The target is a PIN domain-containing protein from Gammaproteobacteria.

Target sequence: MIFDTNIFIYADRGVLSAKQLILDTQDRAISAVTYMEYVPFCRNKQELAVFEKMLNALHFTIYDIDSSISYQARQIVKQYALSHSVEMGDALIAATAIMHNELLCTSNIKHFIPITELNLEHYSPE

Starting nanobody binder, numbered sequentially along the chain: QVQLVESGGGLVQAGGSLRLSCAASGFVDLIKFVAWFRRAPGKEREFVAAIISVDGDTFYTDSVKGRFTISRDHAKNTVSLQMNSLRPEDTAVYYCATQLGLVPGYYWGQGTRVTVSA

The two are predicted to dock like this:
Amino acid sequence: MIFDTNIFIYADRGVLSAKQLILDTQDRAISAVTYMEYVPFCRNKQELAVFEKMLNALHFTIYDIDSSISYQARQIVKQYALSHSVEMGDALIAATAIMHNELLCTSNIKHFIPITELNLEHYSPE
Amino acid sequence: QVQLVESGGGLVQAGGSLRLSCAASGFVDLIKFVAWFRRAPGKEREFVAAIISVDGDTFYTDSVKGRFTISRDHAKNTVSLQMNSLRPEDTAVYYCATQLGLVPGYYWGQGTRVTVSA
Repeated sequence: MIFDTNIFIYADRGVLSAKQLILDTQDRAISAVTYMEYVPFCRNKQELAVFEKMLNALHFTIYDIDSSISYQARQIVKQYALSHSVEMGDALIAATAIMHNELLCTSNIKHFIPITELNLEHYSPE
Repeated sequence: QVQLVESGGGLVQAGGSLRLSCAASGFVDLIKFVAWFRRAPGKEREFVAAIISVDGDTFYTDSVKGRFTISRDHAKNTVSLQMNSLRPEDTAVYYCATQLGLVPGYYWGQGTRVTVSA
């Protein structure tokens, strides 16, 4: 299961359901895009070290962007950007999930529903 | 498994209105969203609108904002698409679709045809 960036932001803010979701998942993964989006959220090197220790302790797979993911993301943007908002980060995360045949867990399900090749898990912080 | 059945398609003049319905049966508790897609002649299927099961949030493709309204009836497991101010470019086969949280892939209805004449 690939986690979207906002799941970690909720967990950092103390939302227990987000923390429990991460802990209860066995095959945890993120896109490199999620890593790059979350690092600027860290206020200092200590917060970054906490994030990296969590990734290691919980055995996260980090999927880097390769040429096939880059190509797939470009096709997603081409297909959807003229009809509704598709951000580059979302397209890259979606492409990662598609190319690795992973379920994408997100709180922003609406951005991904148009991408019919993508398997979604909705996280609601509610 | 889950079955989706669309209804309410037909022929209408430009500027007119239609109301589409999507009735869901089987595994309805696993439905996370219901979306409408459409396929115009000679074109690829495109997203139209969706409604999220947990909070009722809606969103629309840019070309239908302000004209189309998606809504649901929890008691009937029915999602509706109210289509107002119809244009000839809205002519398509309209499909409702969902994804179950535990099962990969989309579940599609058979489609309902909408024809908007000038």

All structures and binding changes here are computed predictions, not laboratory measurements.

Trial 1. What does G105P/Y106R do in CDR3 of the starting binder, the first template?

Result: The pair is predicted to weaken binding greatly. In the template, the G105 backbone hydrogen-bonds to target N119, while Y106 bonds to the backbone of target I113 and rests against T116. The mutant cannot be placed reliably. Proline restricts the backbone and arginine removes an aromatic ring, so either could be responsible.

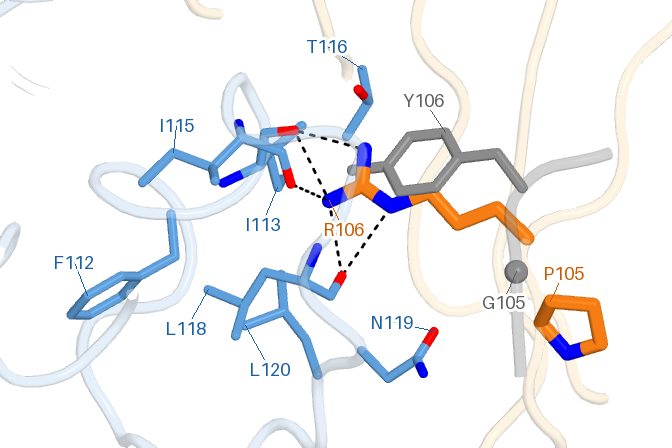
G105P/Y106R near target I113, T116 and N119, with old side chains gray, new ones orange and target residues blue. The close-ups each come from a single predicted structure, whose polar contacts are dashed; some don't hold up in repeat predictions, and the text doesn't count them.

Trial 2. How does G101R, also in CDR3, fare?

Result: It comes out ahead in the prediction and becomes the template. G101 only grazes target E121, and arginine finds no stable partner, so direct contacts do not explain the gain. The binder shifts: I52 and D57 reach target H122, and F47 meets target H84, while A50 leaves target I113 and D62 leaves target S83.

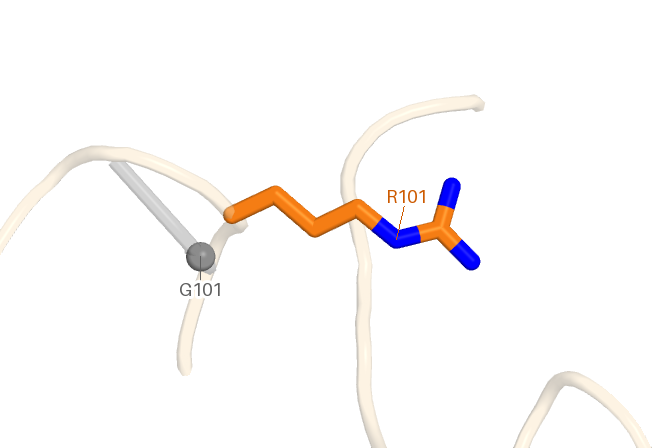
G101R, with the old binder laid onto the new pose and no target residue close enough to draw.

Trial 3. What follows from Q99Y in CDR3?

Result: The mutation is computed to be strongly unfavorable. The Q99 amide hydrogen-bonds to the backbone of target strand residues L118 and L120. With tyrosine, no dependable binding arrangement emerges, probably because a bulky ring cannot reproduce those bonds.

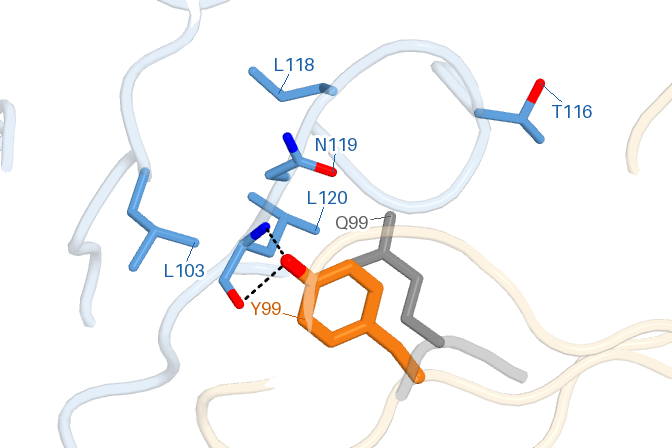
Q99Y beside target L118, N119 and L120.

Trial 4. Does P104N in CDR3 change anything?

Result: Predicted binding is about the same, and the template stays. Asparagine turns proline's faint contact with target N119 into a hydrogen bond, but binder F33 loses its packing against target I113. The changes may cancel.

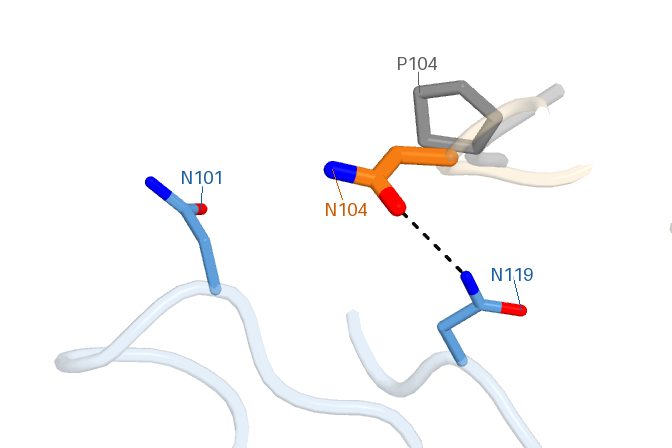
P104N with target N101 and N119.

Trial 5. What is the effect of F33L in CDR1?

Result: It is expected to hurt. F33 lies against a hydrophobic patch formed by target I109, I113 and L120. Leucine keeps no lasting contact, and binder F37 also loses target P114. Though hydrophobic, leucine seems too small to span the patch.

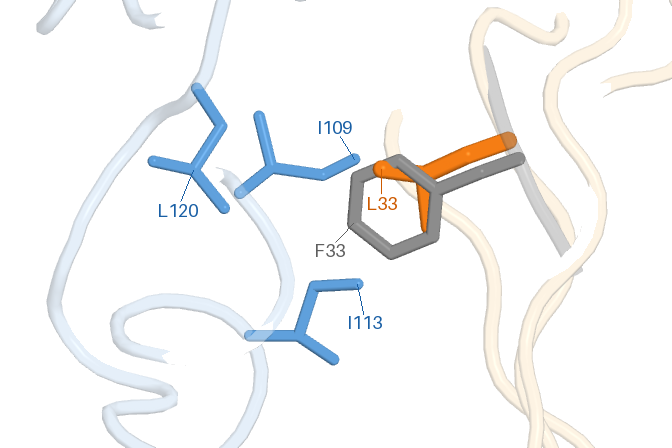
F33L with target I109, I113 and L120.

Trial 6. What happens with K32F/Q99Y, in CDR1 and CDR3?

Result: This variant is far inferior by the score. K32 and Q99 both hydrogen-bond to the target backbone at L120, and Q99 also at L118. With rings at both positions, the binder's placement is uncertain. Q99Y alone already does badly, so the effect of K32F is unknown.

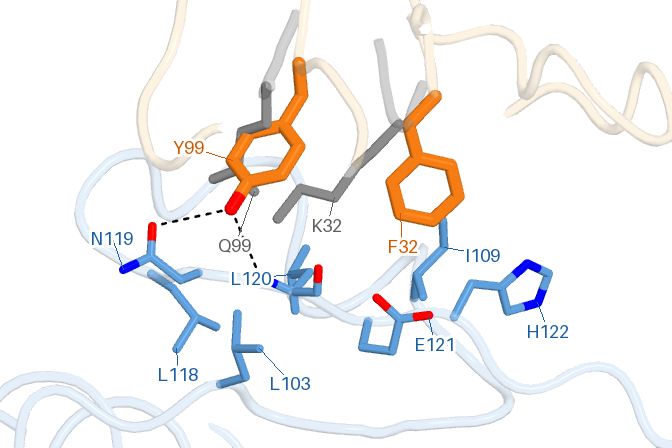
K32F/Q99Y near target L118, L120, E121 and H122.

Trial 7. How does the CDR3 pair P104R/Y106W compare?

Result: It is predicted to strengthen binding, and both mutations join G101R in the template. Where proline only brushes target N119, R104 lies against target L103 and N119 and hydrogen-bonds to N101, including its backbone. W106 trades tyrosine's bond to the target I113 backbone for backbone bonds at T116 and L118, and covers I113 as well as T116. The binder shifts, losing contacts with target H84 and H122, while its K32 gains a salt bridge to target E121. Greater reach may help at either position, but neither mutation is tested alone.

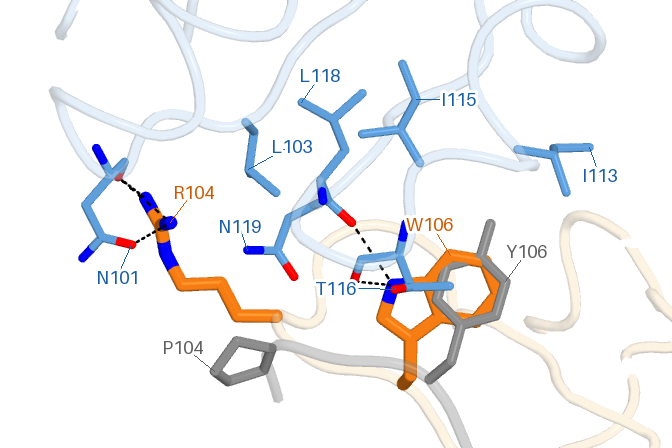
P104R/Y106W among target N101, L103, I113, T116, L118 and N119.

Trial 8. What does A35M do in CDR1?

Result: It falls far behind in the prediction. A35 sits just within reach of target I113, and methionine leaves the complex without a convincing arrangement. There may be no room for a longer side chain.

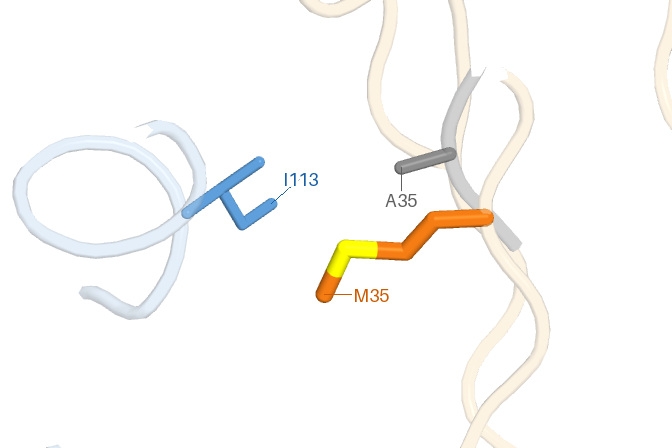
A35M beside target I113.

Trial 9. How does Q99L in CDR3 fare?

Result: The change is computed to be unfavorable. Leucine rests against target N119 and L120, but its side chain cannot make glutamine's hydrogen bonds to the L118 and L120 backbone. Packing appears to be a poor substitute.

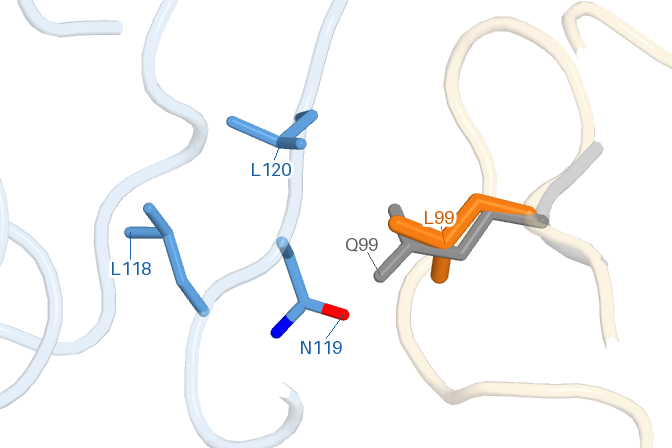
Q99L with target L118, N119 and L120.

Trial 10. What comes of F33W in CDR1?

Result: It is expected to hurt considerably. Tryptophan keeps phenylalanine's contacts with target I109 and I113 and adds L120. However, binder Q99 loses its bond to target L120, L102 its packing on target E121, and W106 its packing on target I113. The larger ring may displace its neighbors.

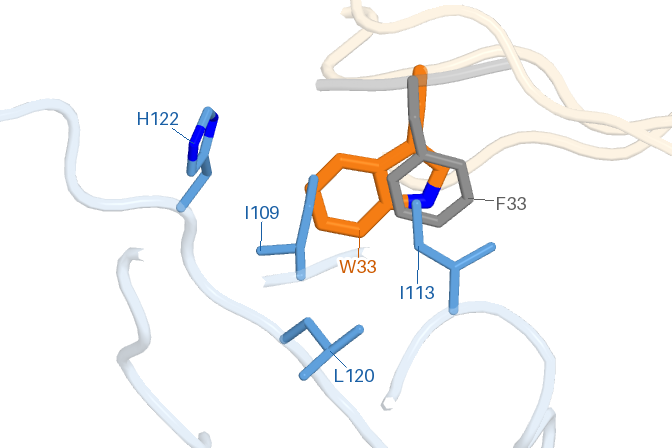
F33W near target I109, I113, L120 and H122.

Trial 11. What is the effect of Q99F/W106V in CDR3?

Result: Binding is predicted to weaken sharply. The replaced side chains hydrogen-bond to the target backbone at T116, L118 and L120, and W106 also covers target I113 and T116. Neither new side chain can form such bonds, which may explain why no reliable complex is modelled. Their separate effects are unresolved.

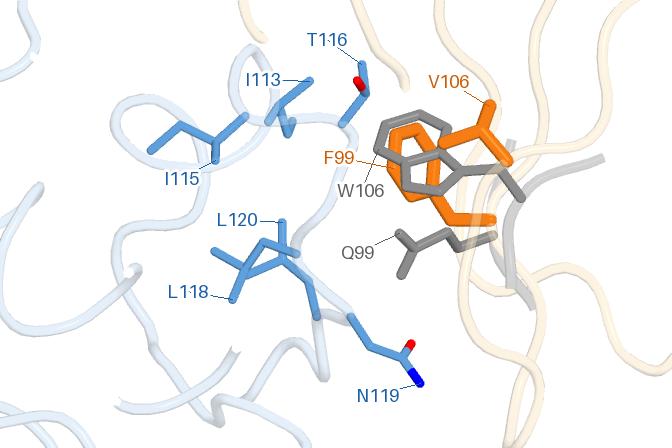
Q99F/W106V with target I113, T116, L118 and L120.

Trial 12. How does A35I/V54L, in CDR1 and CDR2, compare?

Result: By the score, it is far inferior. A35 only skims target I113, as V54 does target H122, and enlarging both leaves the binder without a clear placement. Crowding at position 35 would agree with A35M, though V54L may contribute.

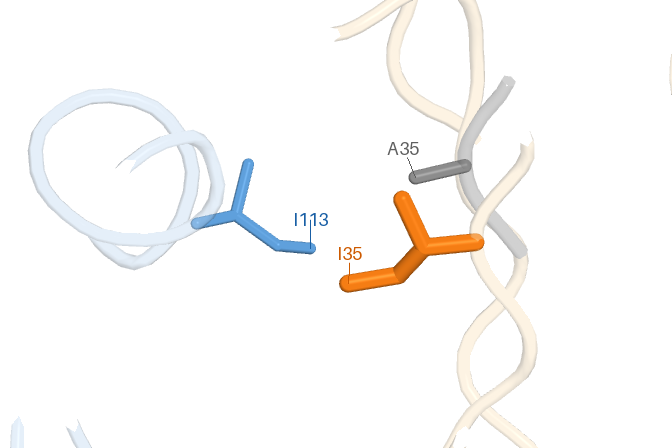
A35I beside target I113.

Trial 13. What happens with K32Q in CDR1?

Result: The mutation is computed to be strongly favorable and enters the template. Glutamine gives up lysine's salt bridge to target E121, keeps the bond to the L120 backbone and adds another to that of H122. Binder R101 now pairs with target E121, while D57 and F59 gain packing on target K110 and H111, respectively. Some packing on target L103, I113 and P114 is lost. An amide, which both donates and accepts hydrogen bonds, plausibly suits this strand better than lysine, which only donates.

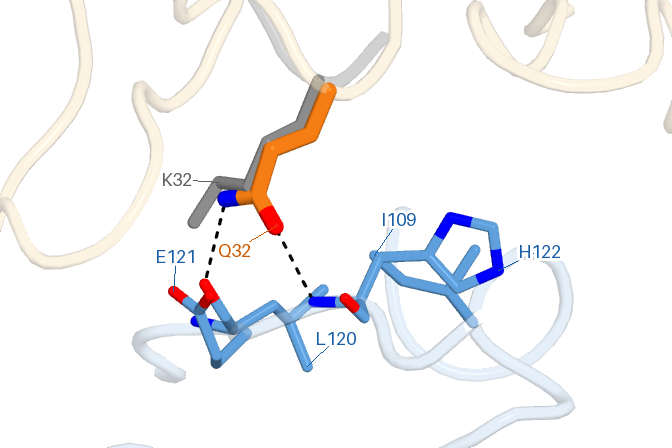
K32Q with target L120, E121 and H122.

Trial 14. What does Q32N/D57E do in CDR1 and CDR2?

Result: The pair comes out far behind in the prediction. The shorter N32 loses glutamine's bonds to the target L120 and H122 backbone and hardly reaches the strand. The longer E57 loses aspartate's packing and salt bridge with target K110. Length seems to matter even when chemistry is conserved, although either mutation could dominate.

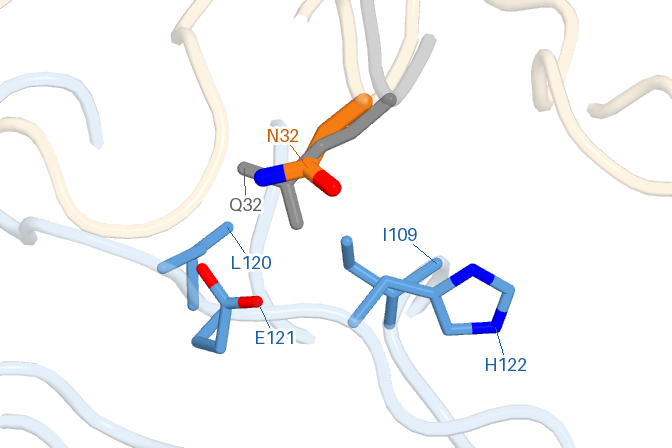
Q32N near target L120, E121 and H122.

Trial 15. How does F33Y in CDR1 fare?

Result: It is predicted to weaken binding. Tyrosine touches target I109 and I113 just as phenylalanine does, so its own contacts do not explain the drop. Elsewhere, despite some gains, binder I52 and D57 lose packing on target K110, and F59 leaves target H84. The hydroxyl may be awkward beside a hydrophobic patch.

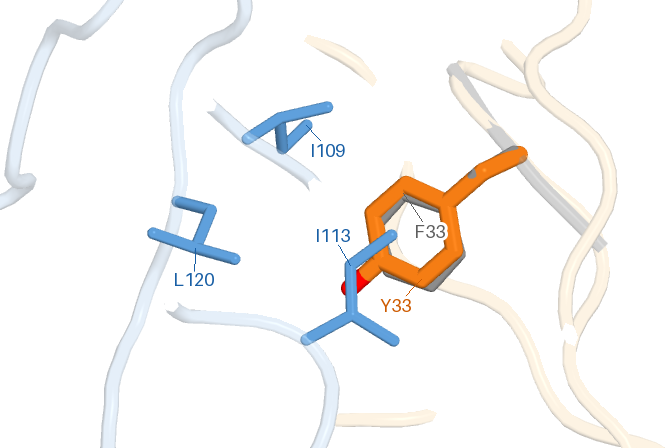
F33Y with target I109, I113 and L120.

Trial 16. What does Q99Y do in CDR3 of the current template?

Result: It is again expected to hurt greatly. Tyrosine hydrogen-bonds to target N119 and lies against N119 and L120, but glutamine's bonds to the L118 and L120 backbone disappear. Binder Q32 also loses its bond to target L120. The new contacts apparently cannot replace backbone recognition.

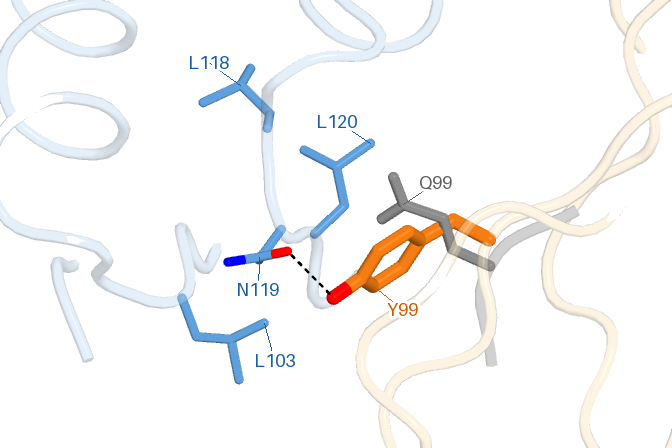
Q99Y near target L103, L118, N119 and L120.

The best design comes from trial 13. It carries K32Q/G101R/P104R/Y106W and is predicted to bind far better than the start.

Final sequence: QVQLVESGGGLVQAGGSLRLSCAASGFVDLIQFVAWFRRAPGKEREFVAAIISVDGDTFYTDSVKGRFTISRDHAKNTVSLQMNSLRPEDTAVYYCATQLRLVRGWYWGQGTRVTVSA

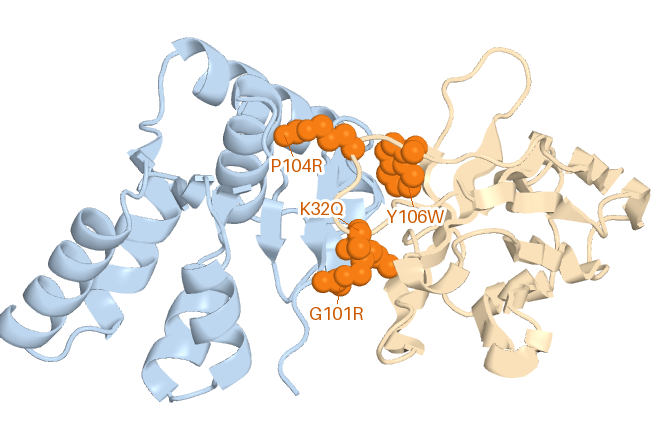
The whole final complex, with the target pale blue, the binder pale orange and side chains that differ from the start as orange spheres.

The predictions favor a binder that hydrogen-bonds to the target backbone from L118 to H122, using glutamines at binder positions 32 and 99. Alongside, they favor phenylalanine at 33 against target I109 and I113, with binder F47, A50, I52 and F59 extending the packing across the target's I109 to P114 region and D57 pairing with target K110. In CDR3 they favor arginine at 101, which ends up paired with target E121. They also favor arginine at 104 combined with tryptophan at 106, the former meeting target N101 and N119 and the latter target T116.

They disfavor leucine or aromatic rings at binder position 99, even close relatives of phenylalanine at 33, and added bulk at 35. G105, D57 and V54 are prudent to keep, though they are changed only in pairs. Here, a side chain that adds packing at the cost of hydrogen bonds to the target backbone is expected to hurt.